# Reshaping a nanobody against a ribbon-helix-helix antitoxin

We begin with a nanobody modelled against a ribbon-helix-helix domain antitoxin protein from Peptoniphilaceae. Every structure and binding effect here is a model prediction, and experiments might tell a different story.

Target sequence: MDKEKTIDIIAKDMSISKEDAQRMYENIGSFSDILKKAVVGYFNGERKNYSYKGVSIKDIMEKENASYLNAIFSMDLLMKNPEILQFYDKFTFKKDRVIGKND

Starting nanobody: QVQLQESGGGLVQAGGSLRLSCKASGISSKNFIATWYRQAPGKERELVALITPSGRGHTVDSVKGRFTISRDNVQNTVYLEMNNLKPEDTAVYYCNAYDYALSEQYWGQGTQVTVSS

The predicted pose of the binder on its target:
Amino acid sequence: MDKEKTIDIIAKDMSISKEDAQRMYENIGSFSDILKKAVVGYFNGERKNYSYKGVSIKDIMEKENASYLNAIFSMDLLMKNPEILQFYDKFTFKKDRVIGKND
Amino acid sequence: QVQLQESGGGLVQAGGSLRLSCKASGISSKNFIATWYRQAPGKERELVALITPSGRGHTVDSVKGRFTISRDNVQNTVYLEMNNLKPEDTAVYYCNAYDYALSEQYWGQGTQVTVSS
């Protein structure tokens, strides 16, 4: 996909400046192979639900009220900072949709 | 350059309240996850709370119901409201920001919270 078009889509999806979206675009090069596949899939219209240590992209989307693309970047953070995973415990995931509370 | 400055620490009696602030400068307000850590003398630094860019806050079980994390993305400031404080909450509290656009972490210098019985 065209670099400039990708940056514009990131900026719009994240509601951020093009400068910040440019920096996010460049950060994709540091992603794991599975997250790079998730980014490529996203721009090809796919929404595969990749997981890392029991936390999926859709889990993050739901807990953070985040777009699929935003959740990919959040998962990169989790992979690089695994102590944060405790805040994404999915023991109550099904009840979150019924109860509507996180934390 | 990115700088984090904590404030709002101090001496308070047990049962009291404090509000910590962490002002972030030089960082994009929409691109970072913020955390509060604390470290008591002779103990390891421990995670206390996290807030996502979208404003979803999370706290560890030991402070759940007493501490609340929030953020103001216009002011680039993260808050930790601490209620019903206990002597075991005595520690230096550190703000951390992870800018996932740059894959960089930043730490503040810390603010002392002392809870007397």
């Amino acid at each position: 996909m065209d670099k400039e078009k990708t940056i514009d889509i990131i900026a719009k999806d994240m509601s951020i400046s093009k400068e910040d979206a440019q920096r996010m675009y460049e950060n994709i090069g540091s992603f794991s192979d599975i997250l790079k596949k998730a980014v490529v899939g996203y721009f090809n219209g796919e929404r595969k639900n990749y997981s890392y240590k029991g936390v999926s992209i859709k889990d993050i989307m739901e807990k953070e009220n985040a777009s699929y693309l935003n959740a990919i970047f959040s998962m990169d953070l989790l992979m690089k900072n695994p102590e944060i995973l405790q805040f994404y415990d999915k023991f109550t995931f099904k009840k979150d949709r019924v109860i509507g509370k996180n934390d | 350059q990115v700088q984090l400055q904590e404030s709002g620490g101090g001496l308070v009696q047990a049962g009291g309240s404090l509000r910590l602030s962490c002002k972030a400068s030089g960082i994009s307000s929409k691109n970072f996850i913020a955390t509060w850590y604390r470290q008591a003398p002779g103990k390891e630094r421990e995670l206390v709370a996290l807030i996502t860019p979208s404003g979803r806050g999370h706290t560890v079980d030991s402070v759940k119901g007493r501490f609340t994390i929030s953020r103001d993305n216009v002011q680039n400031t993260v808050y930790l409201e601490m209620n019903n404080l206990k002597p075991e909450d005595t520690a230096v509290y550190y703000c951390n920001a992870y800018d996932y656009a740059l894959s960089e972490q930043y730490w503040g210098q810390g603010t002392q919270v002392t809870v007397s019985s």

Numbering runs sequentially along each chain, without an antibody scheme. The binder's CDR3 lies across the target's helices, with Tyr100 against target Met24 and Phe73, and Tyr98 against target Leu77. Binder Leu47, Leu50, His58 and Val60 gather around target Phe87. At the edges, CDR1 reaches target Ser15 and Ile16, and CDR2 meets target Lys63 and Glu64.

Every substitution is in the binder. We compare each mutant with the best design so far, which we call the reference.

## 1. Positions 98 and 103

With valine in place of Tyr98 and proline in place of Ser103, predicted affinity is essentially unchanged. Valine keeps the contact with target Leu77, while proline, lacking a hydroxyl, gives up hydrogen bonds to target Asn27 and Lys80. The binder shifts, with no net benefit, and we keep the starting design.

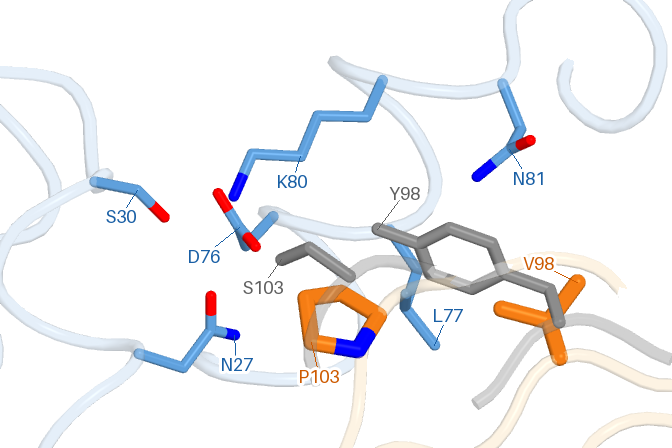
Val98 and Pro103 near target Asn27, Leu77 and Lys80, with old side chains gray, new ones orange and target residues blue. Each close-up shows one of several predicted models, with close polar atoms joined by dashes; some don't hold up in repeat predictions, and the text doesn't count them.

## 2. Positions 30, 57, 58 and 98

Next come tyrosine in place of Lys30, aspartate in place of Gly57, proline in place of His58 and phenylalanine in place of Tyr98. The result is a predicted loss. Lys30 bonds to the backbone of target Ser15 in the reference, and His58 rests on target Phe87. The mutant has no reliable placement, so we cannot tell which change matters.

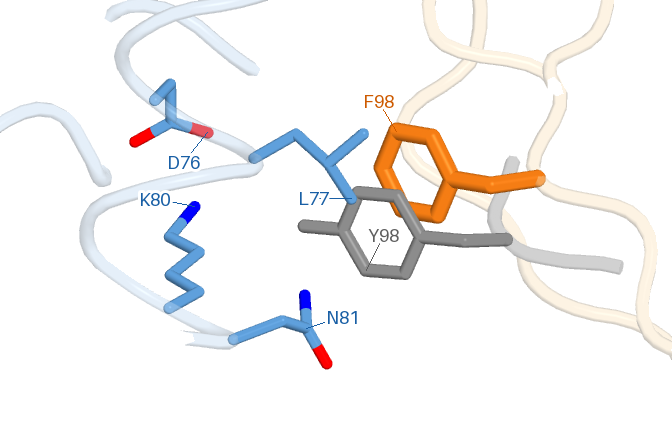
Phenylalanine in place of Tyr98, near target Asp76, Leu77 and Asn81.

## 3. Position 50

Asparagine in place of Leu50 lowers predicted affinity. Leucine covers target Ile84 and Phe87, and without it the model finds no convincing arrangement. A polar amide is probably a poor partner for this oily patch.

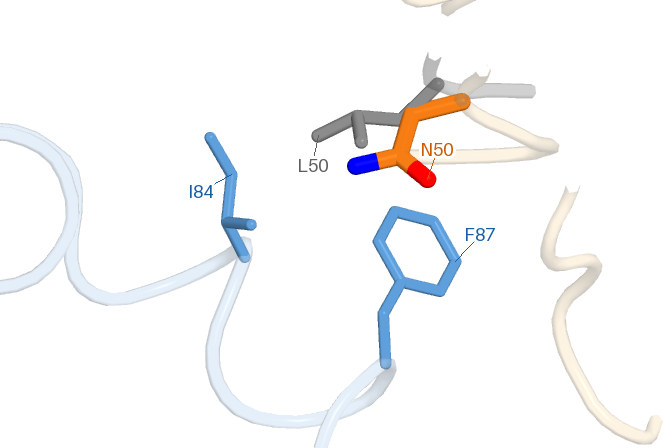
Asparagine in place of Leu50, beside target Ile84 and Phe87.

## 4. Position 98

Leucine in place of Tyr98 leaves the prediction about level. The side chain trades target Leu77 for Asn81 and Ile84, while binder Ile33 also leaves that leucine. In this pose the aromatic ring seems dispensable, but replacing it earns nothing, so tyrosine stays.

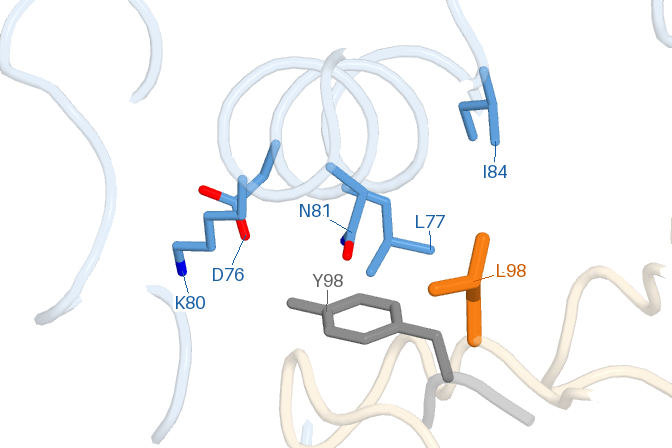
Leucine in place of Tyr98, near target Leu77, Asn81 and Ile84.

## 5. Positions 50 and 56

Serine in place of Leu50 and aspartate in place of Arg56 give a predicted loss. The pose is too uncertain to read. Position 50 again turns polar, and a negative charge replaces an arginine lying against target Glu64; either could be costly.

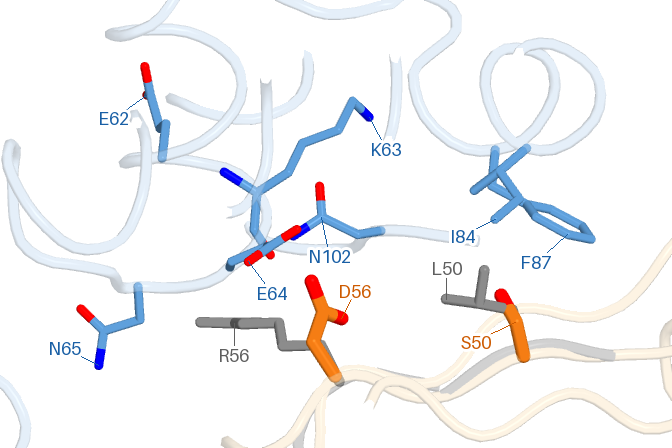
Ser50 and Asp56, laid onto the reference pose, with target Lys63, Glu64, Ile84 and Phe87.

## 6. Position 100

Valine in place of Tyr100 brings a large predicted gain. Tyrosine's hydrogen bonds to target Asn27 and Asn70 go, and valine settles against target Phe73 and Ser74. The whole binder moves: its Asn31 now bonds to target Asn70 and its Thr52 meets target Tyr88. This reseating may matter as much as valine's own contacts. The mutant becomes our reference.

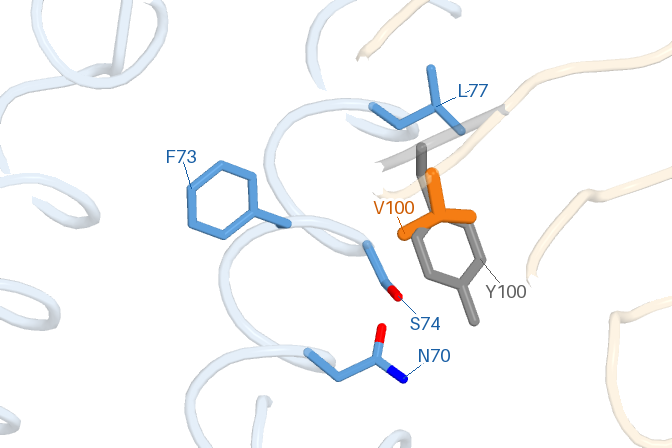
Valine in place of Tyr100, with the old binder laid onto the new pose, near target Phe73 and Ser74.

## 7. Positions 33 and 50

With phenylalanine in place of Ile33 and tryptophan in place of Leu50, predicted affinity is much lower. Phe33 adds target Leu77 and Ile84 to its contact with Tyr88, but Trp50 keeps only target Phe87, losing Ile84. Contacts with the target's terminal Asp103 also disappear. Perhaps the rings crowd this patch.

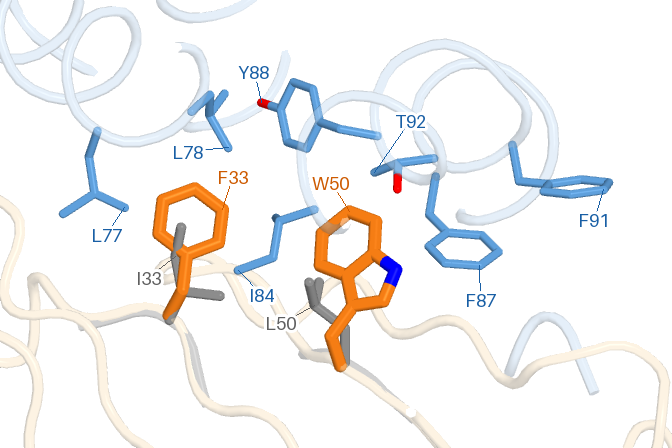
Phe33 and Trp50 among target Leu77, Ile84, Phe87 and Tyr88.

## 8. Positions 100 and 101

Methionine in place of Val100 and tyrosine in place of Ala101 produce a large predicted loss. Methionine moves to target Leu77, while tyrosine spreads over target Met14, Met24 and Phe73 and bonds to Asn70. Binder Asn31 loses its own bond to that asparagine, so the new contacts may simply displace useful ones.

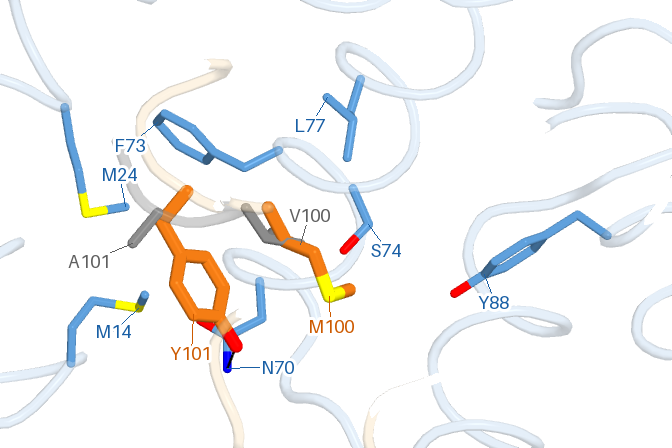
Met100 and Tyr101 with target Met14, Met24, Asn70, Phe73 and Leu77.

## 9. Positions 53 and 104

Take glycine in place of Pro53 and proline in place of Glu104, and predicted affinity falls steeply. Glycine gains a backbone hydrogen bond to target Glu64, but binder Thr52 and Ser54 lose bonds to it. Proline cannot maintain Glu104's salt bridge with target Arg23. Either loop could be responsible.

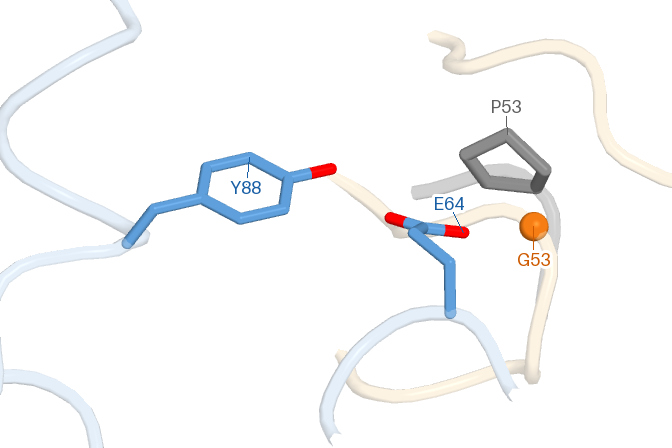
Glycine in place of Pro53, near target Glu64 and Tyr88.

## 10. Positions 54, 59, 98 and 100

This mutant has glycine in place of Ser54, serine in place of Thr59, arginine in place of Tyr98 and leucine in place of Val100. The predicted loss is large. Arg98 forms a salt bridge with target Glu83 but leaves Leu77, and Leu100 leaves target Phe73. Gly54 retains only a backbone bond to target Glu64, and Ser59 releases target Asp103. The salt bridge apparently cannot offset all this.

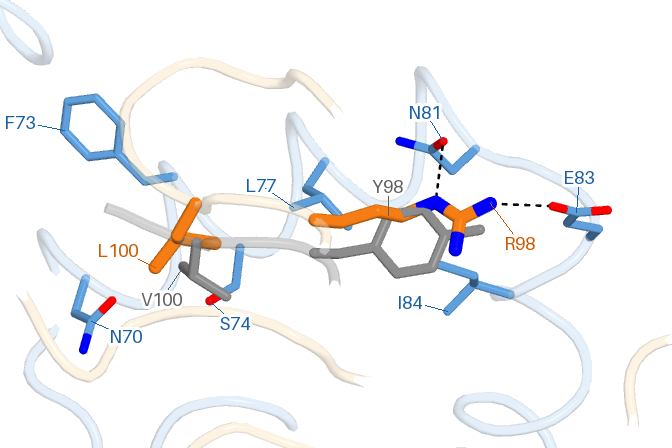
Arg98 and Leu100 with target Phe73, Leu77 and Glu83.

## 11. Positions 31 and 54

With leucine in place of Asn31 and arginine in place of Ser54, predicted affinity is higher. Leucine exchanges a hydrogen bond to target Asn70 for packing against target Ile16, Asp20 and Met24, plausibly burying more nonpolar surface. Arginine moves on from target Glu64 to bond with the backbone of Asn65. The pose shifts, and binder Lys30 regains target Ser15. We cannot divide the credit, and both substitutions enter the reference.

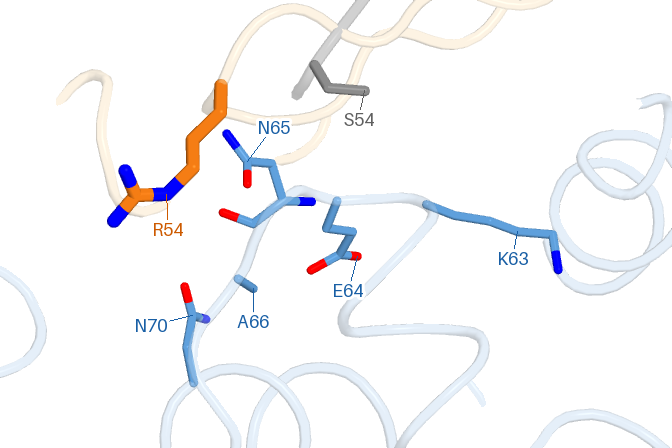
Arginine in place of Ser54, near target Glu64 and Asn65.

## 12. Position 33

Proline in place of Ile33 causes a large predicted loss. Isoleucine sits against target Leu77, which proline hardly reaches, and contacts drop away in CDR2 and CDR3 too. Proline may both leave a gap and distort the backbone.

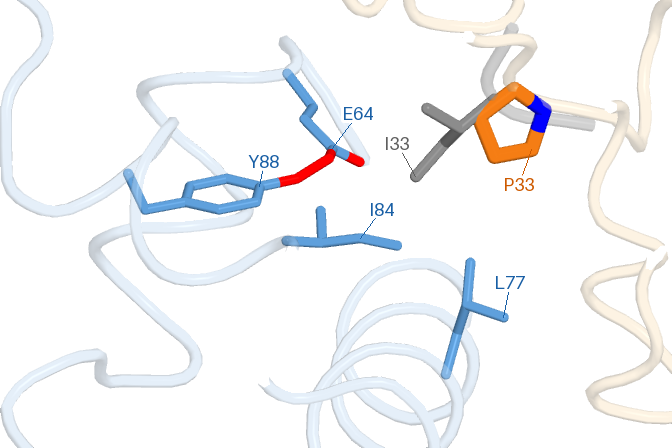
Proline in place of Ile33, near target Leu77 and Ile84.

## 13. Position 101

Leucine in place of Ala101 sharply lowers predicted affinity. It keeps target Met24 and reaches Asp20, but loses the backbone bond to target Asn27. Meanwhile binder Leu31 leaves Met24, and Lys30 releases target Ser15 and Ile16. In this arrangement, the larger side chain seems to compete with CDR1 for space.

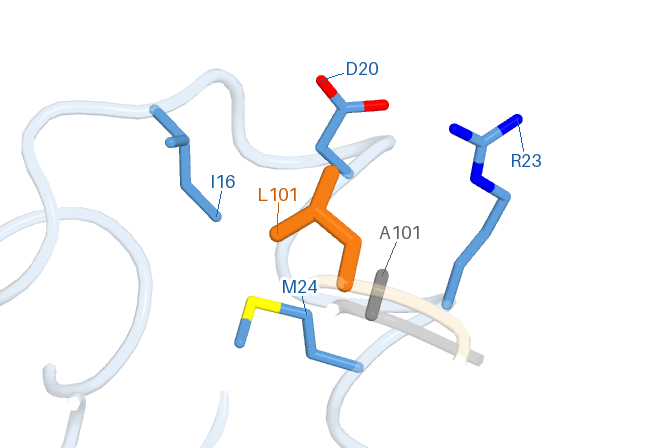
Leucine in place of Ala101, beside target Asp20, Arg23 and Met24.

## 14. Positions 31, 35, 54 and 57

Now we have phenylalanine in place of Leu31, leucine in place of Thr35, leucine in place of Arg54 and isoleucine in place of Gly57. Predicted affinity is far lower. Both recently adopted residues are gone, including the arginine that bonds to target Asn65, but with no trustworthy pose the cause stays open.

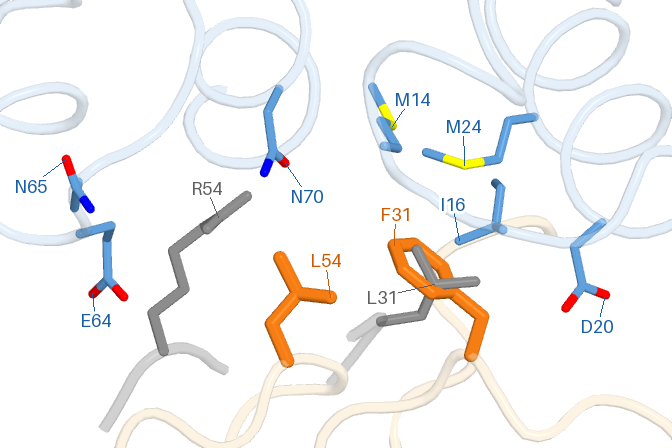
Phe31 and Leu54 with target Ile16, Met24 and Asn65.

## 15. Positions 100 and 101

Phenylalanine in place of Val100 and leucine in place of Ala101 lead to a large predicted loss. The ring leaves target Phe73 for Met14, Met24 and Leu77, and Leu101 again lacks the bond to target Asn27. Binder Asp99 also loses its salt bridge with target Arg23. The loop seems to accommodate this bulk poorly here.

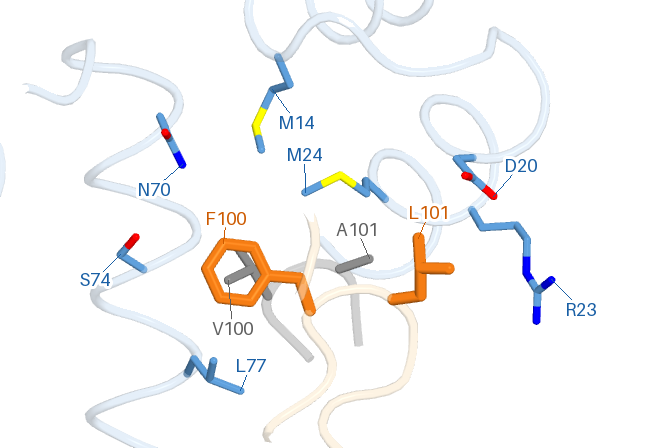
Phe100 and Leu101 with target Met14, Arg23, Met24 and Leu77.

## 16. Positions 35 and 103

With isoleucine in place of Thr35 and threonine in place of Ser103, the model predicts a large loss. Position 35 only grazes target Ile84 either way. Serine bonds to target Asp76, Leu77 and Asn81, whereas threonine makes only glancing contacts. It may be giving up serine's site without finding another, though we cannot clear Ile35.

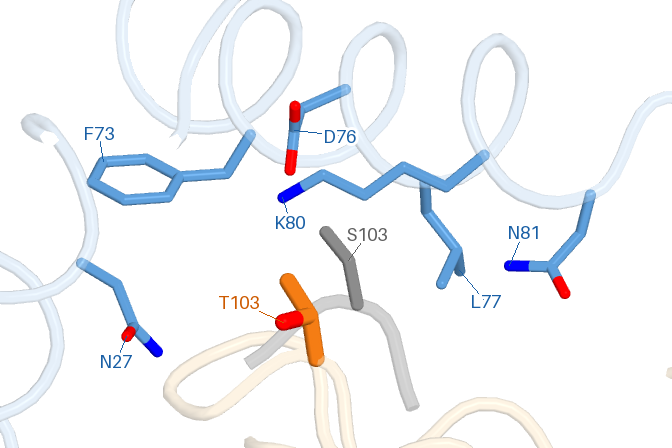
Threonine in place of Ser103, near target Asp76, Leu77, Lys80 and Asn81.

## 17. Positions 29, 100, 101 and 103

Here we combine proline in place of Ser29, phenylalanine in place of Val100, leucine in place of Ala101 and valine in place of Ser103. The outcome is a predicted gain. The binder shifts, and Val103 trades serine's hydrogen bonds for hydrophobic contact with target Phe31 and Leu35. Phe100 lies against target Met14, Asn70 and Phe73, while Leu101 meets target Arg23 and preserves the backbone bond to Asn27. Pro29 makes no lasting contact, though binder Ser28 now bonds to target Asp20.

Recall that Phe100 and Leu101 without the other changes fare badly. Pro29, Val103 or both apparently allow a pose that suits them. All four substitutions go into the reference.

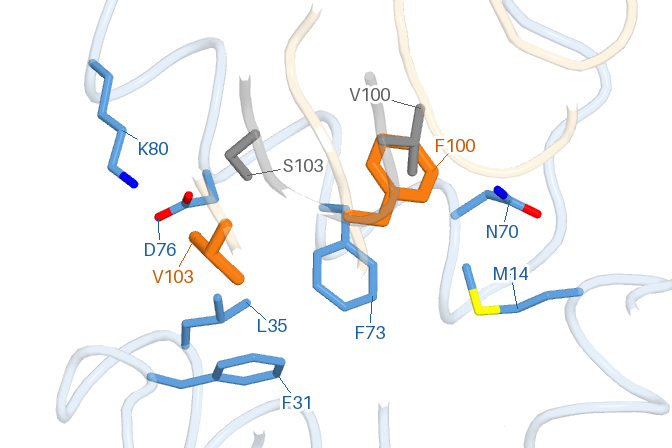
Phe100 and Val103 with target Met14, Phe31, Leu35 and Phe73.

## 18. Positions 50, 52, 56 and 98

Glycine in place of Leu50, isoleucine in place of Thr52, glutamine in place of Arg56 and threonine in place of Tyr98 make predicted affinity much lower. The pose shifts. Ile52 adds target Tyr88, but Gly50 largely uncovers target Ile84 and Phe87, and Gln56 loses the bond to target Lys63. Threonine gives up tyrosine's packing on target Phe73, Asp76 and Leu77. Several likely anchors go at once.

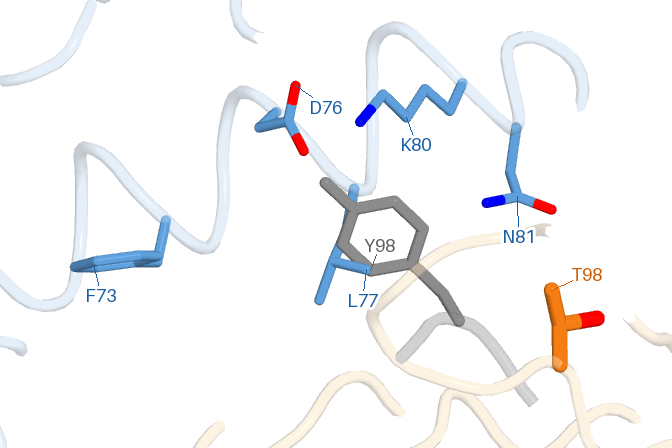
Threonine in place of Tyr98, near target Phe73, Asp76 and Leu77.

## 19. Positions 28 and 98

Alanine in place of Ser28 and glycine in place of Tyr98 yield a large predicted loss. No dependable pose emerges. Alanine lacks the hydroxyl to bond with target Asp20, and glycine removes a side chain that packs and hydrogen-bonds around target Phe73 and Asp76. Either could contribute.

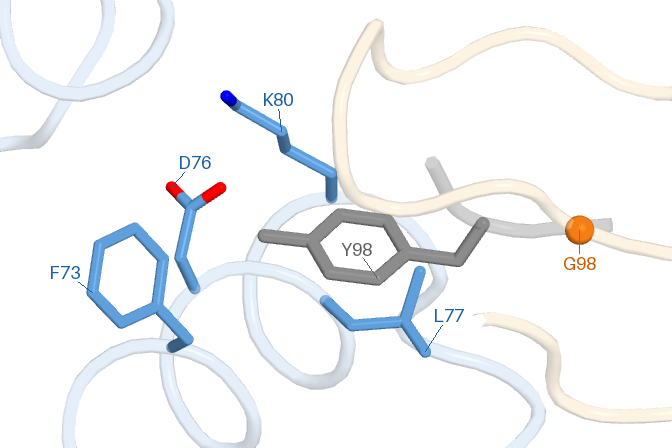
Glycine in place of Tyr98, near target Phe73, Asp76 and Leu77.

## What the predictions favor

The best design is mutant 17, with a confidently modelled interface and much higher predicted affinity than the start. It carries Pro29, Leu31, Arg54, Phe100, Leu101 and Val103.

Final nanobody: QVQLQESGGGLVQAGGSLRLSCKASGISPKLFIATWYRQAPGKERELVALITPRGRGHTVDSVKGRFTISRDNVQNTVYLEMNNLKPEDTAVYYCNAYDFLLVEQYWGQGTQVTVSS

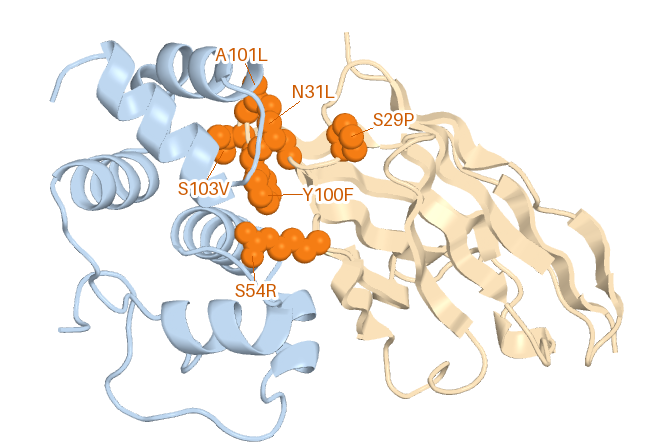
The final complex, target pale blue and binder pale orange, with side chains that differ from the start as orange spheres.

The predictions favor hydrophobic cover across the target's helices. Binder Leu47 and Leu50 lie over target Ile84 and Phe87, Ile33 meets target Leu77, and Leu31 meets target Met14 and Ile16. In CDR3, the preferred combination has aromatic rings at 98 and 100 against target Phe73, leucine at 101, and valine at 103 against target Phe31 and Leu35.

Around the rim, they favor hydrogen-bond donors: binder Ser28 for target Asp20, and Lys30, Arg54 and Arg56 for the target backbone at Ser15, Asn65 and Lys63, respectively.

They argue against a polar residue at 50 or proline at 33 and, less directly, against paired aromatic rings at those sites or a small residue at 98 in the final pose. Above all, they discourage adding bulk at 100 and 101 alone, since it pays off in these models only with accompanying substitutions that reseat the binder.